Refining a minibinder against an actinomycete Activator of Hsp90 ATPase 1 family protein

The target was an Activator of Hsp90 ATPase 1 family protein from Actinomycetes, or possibly one domain of it. Its site combined tyrosines, a helix bearing acidic residues and a proline-rich C-terminal loop.

Target sequence: MVASQPIDPPSVDLGMLIRRPPHDVFEALADPSITSKFWYTKSSGRMAEGAELTWEWEMYGVARTIRVEKFDTDSKIQFTWDNYNPEEPTTVEFTLIPYENDTTYLHITETGYGGDLQAQVDGVRDSTAGFAYLIAALKAALEHDVTLRLVQDENPPNLQRH

Starting 88-residue minibinder: MKLTGREARAAKRAMEELLRRGMPSMSLVVAVNRFEKKYGPDPDPDAEVDGSDLVFAADRLRDRLELRAENSPDPEVRRRARELLRLI

Structure prediction before any mutation:
């Protein structure tokens, strides 16, 4: 029936063209005065090489510890965070690829999910949605000066089914 | 949805166990966090509390687990889904 084959570990892997220069995209990710408009609501500081930061989504009561491992200006940011399991942090990488007419292809990966395969798939599924909302809100902010609350509105309070 | 504090504590503990045992879900984390922020970790067992966030998160998770129990091609995944369903 279904052929048995090795499976690559599941990972978040998505990308989007942002019609702004790499520097603008880099700053929107690194500078909390910009990023907090559409992603986390509070940060203990700006991202920098070797920084350890706390990000908070205050509307969710969620806090995450961030450890910046690579910080290549206008080109790449890599950090670890305690996404779903504090004892098994995952690695997030933003890669900014220059494109035609001074624009940027923003590539996002998240790797290192622990647990059994089903838990890894569940985590990647959930996190892929979150990064998709992040990248869409970033694009709206940079290209159109519009603040979208996509991450905030993913889980509204008191939502009920019939 | 109104629950007693006893019912809400039991639901919250079941959801925390689901997170530990194999169902990473940000919506479930958020539901637990919102409840604890409003009522604390151990509300009066006889008090009336608003359990709407907990109930909604549980219903979505139940739907997903039921589909998994019925449709996964892996019998171990089906068995695990049925185990997790007993918690909610």
């Amino acid at each position: 029936m279904v052929a048995s084959q090795p499976i690559d570990p599941p990972s978040v892997d998505l990308g989007m063209l942002i019609r702004r220069p790499p520097h603008d995209v880099f700053e929107a990710l690194a500078d909390p005065s910009i990023t907090s408009k559409f992603w986390y609501t509070k940060s203990s500081g700006r991202m920098a090489e070797g920084a350890e930061l706390t990000w908070e989504w205050e509307m969710y009561g969620v806090a995450r510890t961030i450890r910046v491992e690579k910080f290549d200006t206008d080109s790449k940011i890599q950090f670890t965070w305690d996404n779903y399991n504090p004892e098994e942090p995952t690695t997030v990488e933003f890669t900014l690829i220059p494109y035609e007419n001074d624009t940027t292809y923003l590539h996002i990966t998240e790797t290192g999910y622990g647990g059994d395969l089903q838990a890894q798939v569940d985590g990647v599924r959930d996190s892929t949605a979150g990064f998709a909302y992040l990248i869409a809100a970033l694009k709206a902010a940079l290209e159109h000066d519009v603040t979208l609350r996509l991450v905030q509105d993913e889980n509204p309070p008191n939502l009920q089914r019939h | 949805m109104k629950l007693t504090g006893r019912e809400a504590r039991a639901a919250k503990r079941a959801m925390e166990e689901l997170l530990r045992r194999g169902m990473p879900s940000m919506s479930l984390v958020v539901a637990v966090n919102r409840f604890e922020k409003k009522y604390g970790p151990d509300p009066d067992p006889d008090a009336e509390v608003d359990g709407s966030d907990l109930v909604f998160a549980a219903d979505r998770l139940r739907d997903r687990l039921e589909l998994r129990a019925e449709n996964s091609p892996d019998p171990e995944v089906r068995r695990r889904a049925r185990e997790l369903l007993r918690l909610i």

Initially, binder Val30 and Arg34 in helix 2 rested against target Tyr60. In helix 3, binder Ser52, Asp53 and Phe56 lined the target's C-terminal loop, while binder Arg68 paired with target Asp122. All structures and binding effects described here were computed rather than measured. Each round made substitutions in the running best binder and was judged against it.

Round 1. P24M/K37N/D53Y was far inferior by the score and was discarded. Binder Pro24 had nestled against target Tyr84, Ala119, Asp122 and Gly123, and binder Asp53 had hydrogen-bonded to the backbone of target Asn158. The variant could not be placed reliably, so the cause remained unclear.

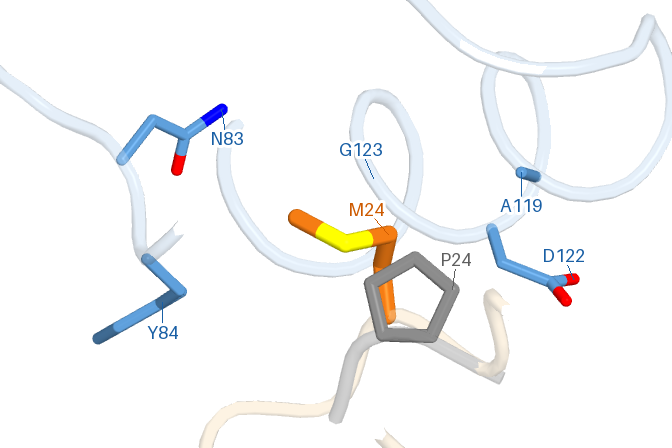
P24M near target Tyr84, Ala119 and Asp122, with the old side chain gray, the new one orange and target residues blue. These views use one predicted model apiece and draw its polar contacts as dashes; a bond that most other predictions lack is treated as absent in the text.

Round 2. S25L/S27K left predicted affinity about the same and was not kept. Binder Leu25 settled against target Asp122 and Asp126, while binder Lys27 only grazed target Asn155. Neighboring binder Met23 and Pro24 lost some packing, perhaps offsetting the gain.

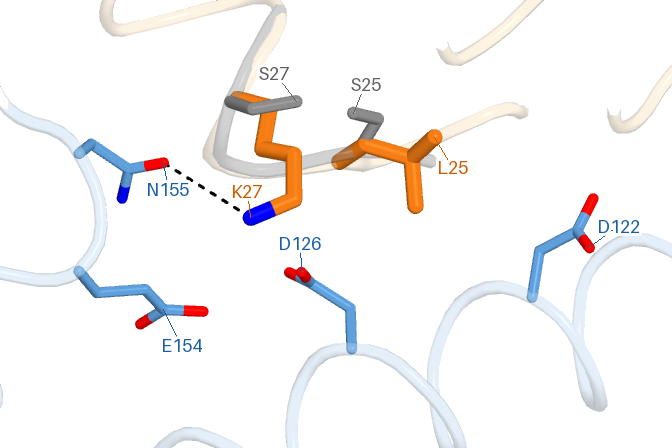
S25L/S27K with target Asp122, Asp126, Glu154 and Asn155.

Round 3. D59R was predicted to diminish binding and was dropped. It put a positive charge where an aspartate had brushed target Arg161, and the salt bridge from binder Asp63 to that arginine disappeared. Charge repulsion was a plausible cause.

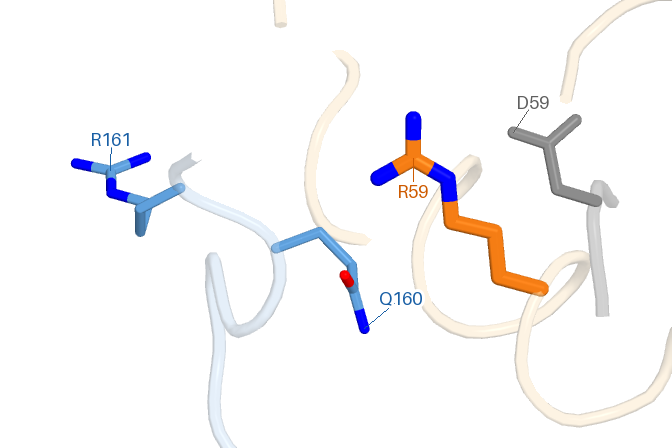
D59R beside target Gln160 and Arg161.

Round 4. With M26R/V29Y/D53H, predicted affinity was lower, so the starting design stayed. Binder Arg26 gained salt bridges to target Asp126 and Glu154, and binder Tyr29 met target Val62. However, binder position 53 lost its hydrogen bond to the target backbone at Asn158, as did binder Asn33 at target Tyr60 and Gly61. Those losses may have outweighed the new charge pairs.

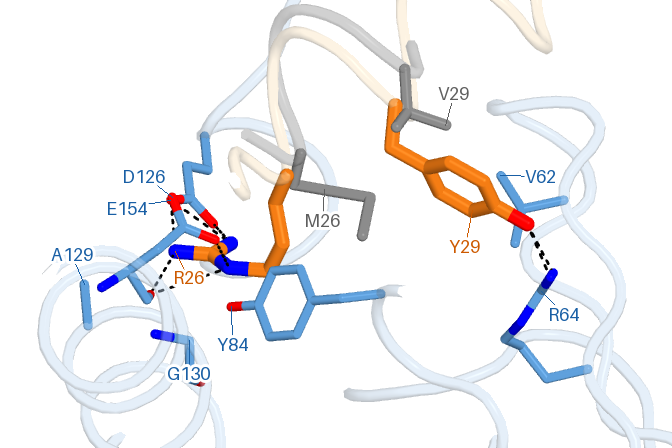
M26R/V29Y among target Val62, Tyr84, Asp126 and Glu154.

Round 5. G22E/D53I/R64M was predicted to destabilize the complex greatly and was rejected. No dependable binding geometry emerged. Replacing binder Arg64 removed a like charge near target Arg125, but the isoleucine side chain could not supply binder Asp53's hydrogen bond, and binder Glu22 may have been repelled by target Asp122.

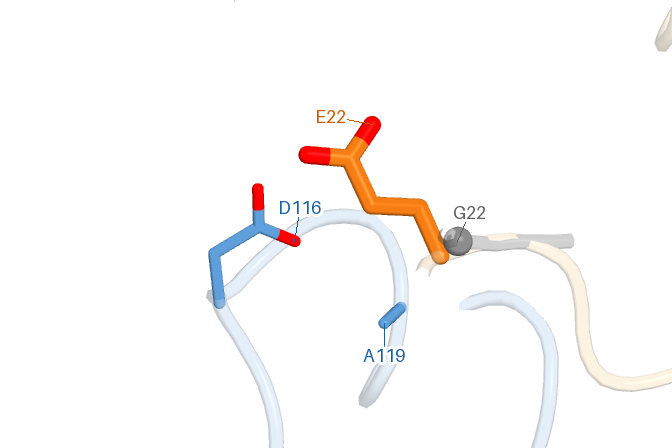
G22E near target Asp116 and Ala119.

Round 6. P24S/M26L/D59F was predicted to boost binding and became the running best. Binder Leu26 lay against target Tyr60 instead of Tyr84, keeping its backbone hydrogen bond to target Asp126. Binder Ser24 still touched target Tyr84 and Asp122, binder Phe59 leaned on target Arg161, and binder Arg60 gained a salt bridge to target Glu154. An aromatic ring suits arginine's flat, charged end, though no substitution could be credited alone.

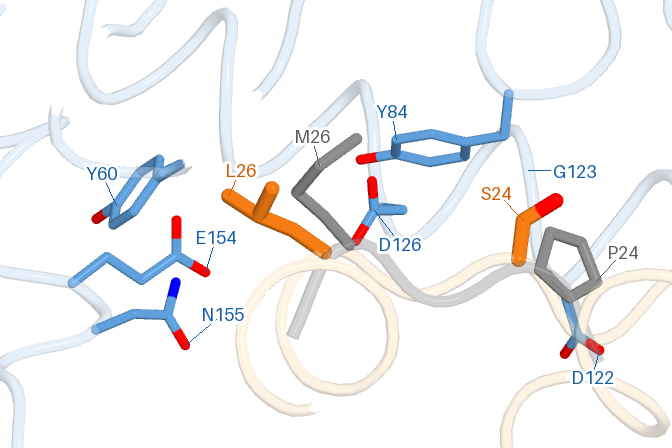
P24S/M26L with target Tyr60, Tyr84, Asp122 and Asp126.

Round 7. M1L/S25A/L26A gave much lower predicted affinity and was set aside. The model found no convincing arrangement. Alanine was probably too short to reach target Tyr60 as binder Leu26 had, although the other substitutions, at lightly contacting positions, could have contributed.

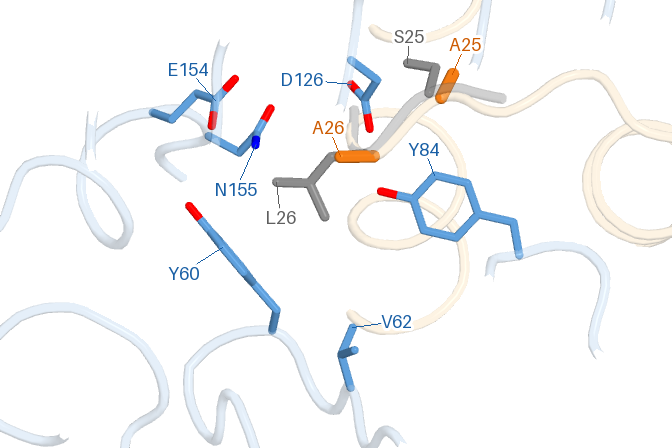
S25A/L26A near target Tyr60, Tyr84 and Asp126.

Round 8. V29Q/V55Q was superior by the score and was carried forward. Binder Gln29 gave up valine's contact with target Tyr84, whereas binder Gln55 reached target Arg161, and binder Phe56 added contact with target Asn155. A closer fit along the target's C-terminal loop may have helped, although binder Arg60 lost a hydrogen bond there.

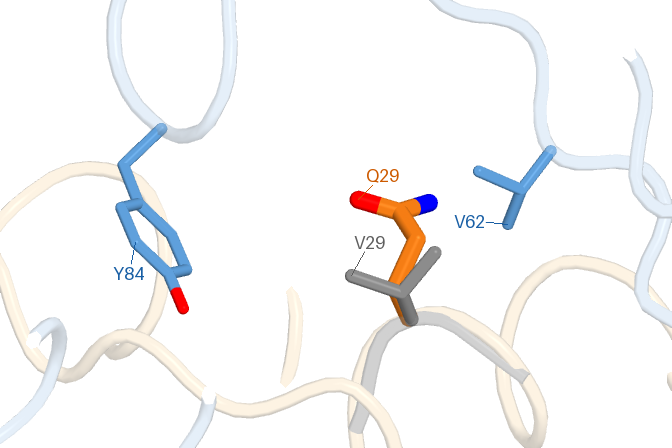
V29Q beside target Val62 and Tyr84.

Round 9. R68Q was predicted to destabilize the complex and was not adopted. Binder Arg68 had lain along target Gln118 and formed a salt bridge with target Asp122. The shorter, neutral glutamine merely skimmed the former, suggesting that reach and positive charge mattered here.

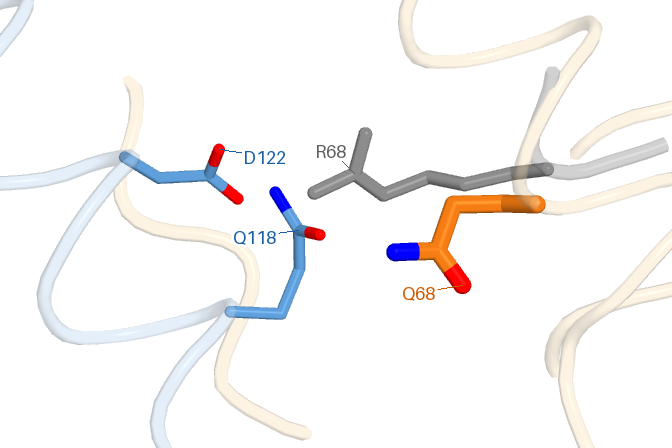
R68Q with target Gln118 and Asp122.

Round 10. R34L/F56L was predicted to diminish binding sharply and was discarded. Binder Arg34 had hydrogen-bonded to the target backbone at Met59 and Asn155 while touching target Tyr60 and Pro157, and leucine kept almost none of this. Binder Leu56 retained contact with target Leu159 but lost Asn155 and Pro156. Either loss could have contributed.

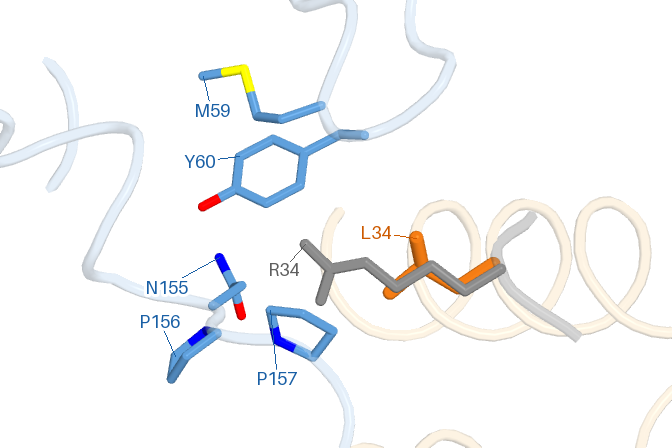
R34L among target Met59, Tyr60, Asn155 and Pro157.

Round 11. V30F/D53F proved far inferior by the score, leaving the running best unchanged. No trustworthy complex was modelled. Phenylalanine may have crowded target Tyr60 where binder Val30 had fitted, and it could not replace binder Asp53's hydrogen bond to target Asn158.

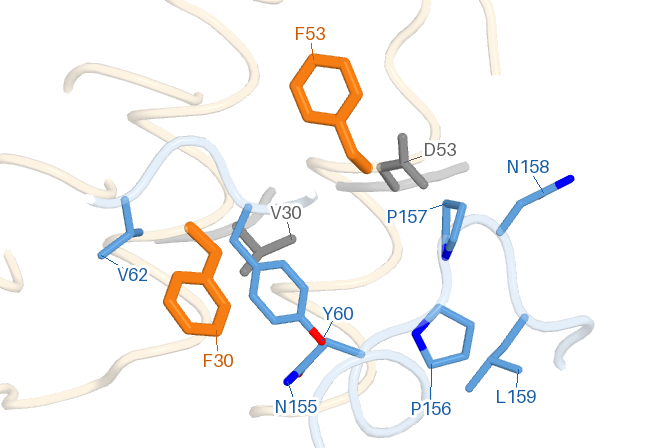
V30F/D53F with target Tyr60, Val62, Pro157 and Asn158.

Round 12. After R34Q alone, predicted affinity was much lower, so arginine stayed. Binder Gln34 still engaged target Asn155 and Pro157 but lost Met59 and Tyr60, and binder Leu26 also slipped off that tyrosine. Arginine's length and multiple hydrogen-bond donors apparently let it bridge two parts of the site, which neither glutamine nor leucine did.

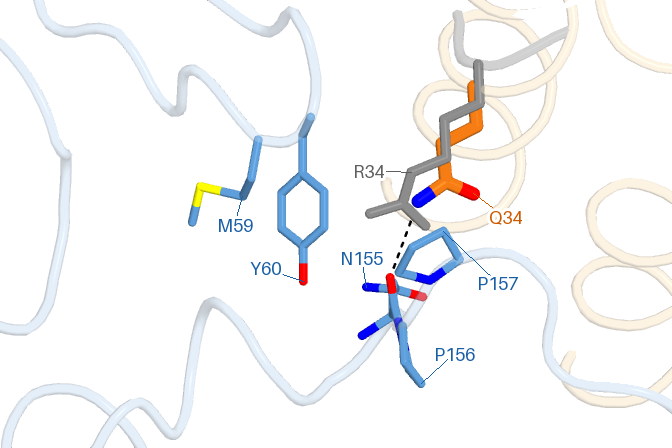
R34Q among target Met59, Tyr60, Asn155 and Pro157.

Round 13. G22H was roughly level by the score and was not retained. Like glycine, binder His22 only brushed target Ala119 and Asp122, adding a faint touch on target Asn85. This fitted a position at the rim of the interface.

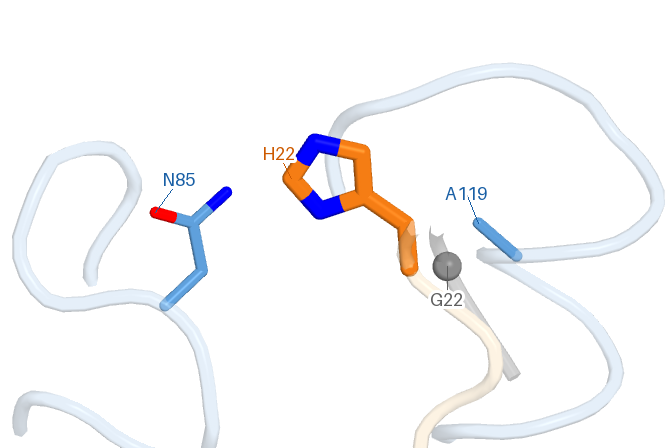
G22H near target Asn85 and Ala119.

Round 14. G22D/L26I/D53I was predicted to destabilize the complex severely and was dropped. Its placement was too uncertain to assign contacts. Losing binder Asp53 was again a suspect, but so were a new negative charge near target Asp122 and altered side-chain branching against target Tyr60.

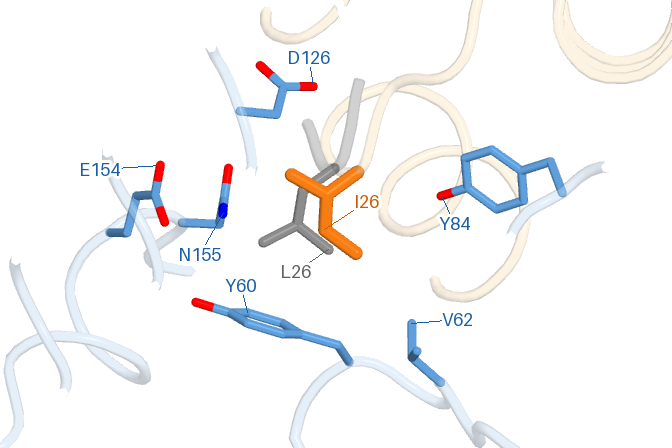
L26I with target Tyr60, Tyr84 and Asp126.

Round 15. E83I was predicted to stabilize the complex and joined the running best. Neither side chain at this position in binder helix 4 made lasting contact with the target. Binder Lys38 gained a hydrogen bond to target Asn158, but the contacts offered no direct explanation for isoleucine's effect.

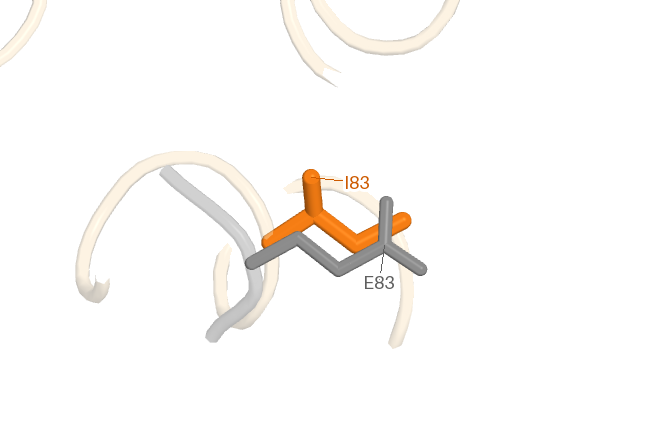
E83I, with no target residue close enough to be drawn.

Round 16. S24T/Q29L/K38F left predicted affinity essentially unchanged and was not kept. Binder Thr24 added contact with target Gly123 and Asp126, and binder Leu29 rested on target Val62 and Tyr84. Binder Phe38 lost lysine's hydrogen bond to target Asn158, so gains and losses may have cancelled.

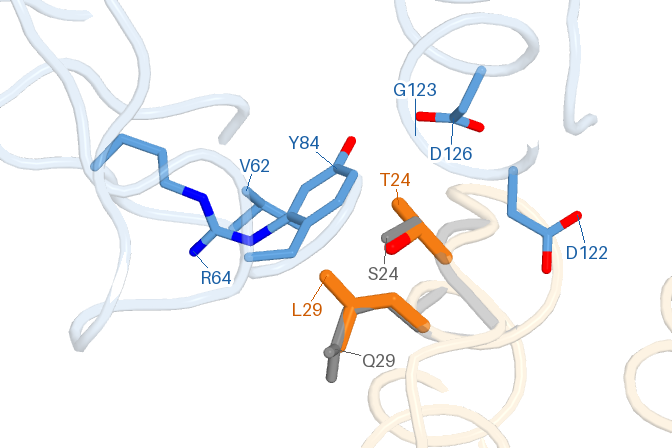
S24T/Q29L near target Val62, Tyr84, Gly123 and Asp126.

The overall best design came from round 15 and carried P24S/M26L/V29Q/V55Q/D59F/E83I. It was far superior to the start by the score, with a confidently predicted interface.

Final sequence: MKLTGREARAAKRAMEELLRRGMSSLSLQVAVNRFEKKYGPDPDPDAEVDGSDLQFAAFRLRDRLELRAENSPDPEVRRRARILLRLI

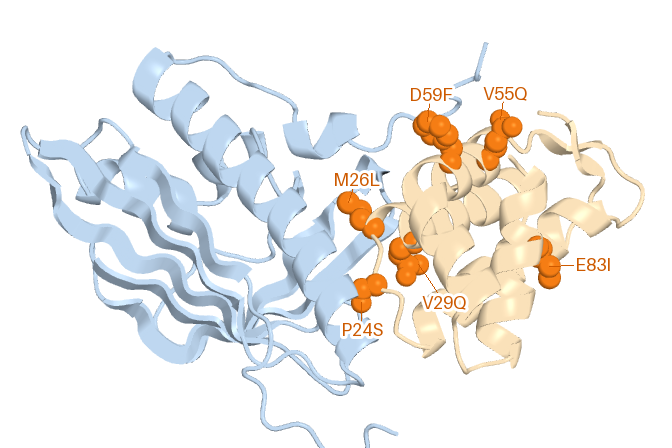
The whole final complex, with the target pale blue, the binder pale orange and side chains that differ from the start as orange spheres.

The predictions most clearly favored two binder arginines, each tested alone: Arg34, spanning target Tyr60 and the C-terminal loop, and Arg68, paired with target Asp122. The favored design also set hydrophobic binder Leu26 and Val30 against target Tyr60, small binder Ser24 against target Tyr84, and aromatic binder Phe56 and Phe59 along the C-terminal loop. Polar binder Asn33 and Asp53 hydrogen-bonded to the target backbone, while binder Arg60 and Arg64 paired with target Glu154 and Asp122, respectively. These further contributions were not isolated.

The predictions disfavored shorter, neutral side chains at binder positions 34 and 68, and arginine at binder position 59 beside target Arg161. Every variant lacking binder Asp53 also fared worse, though always with other substitutions present. Overall, they favored preserving hydrogen bonds to the target backbone over trading them for extra bulk or new salt bridges.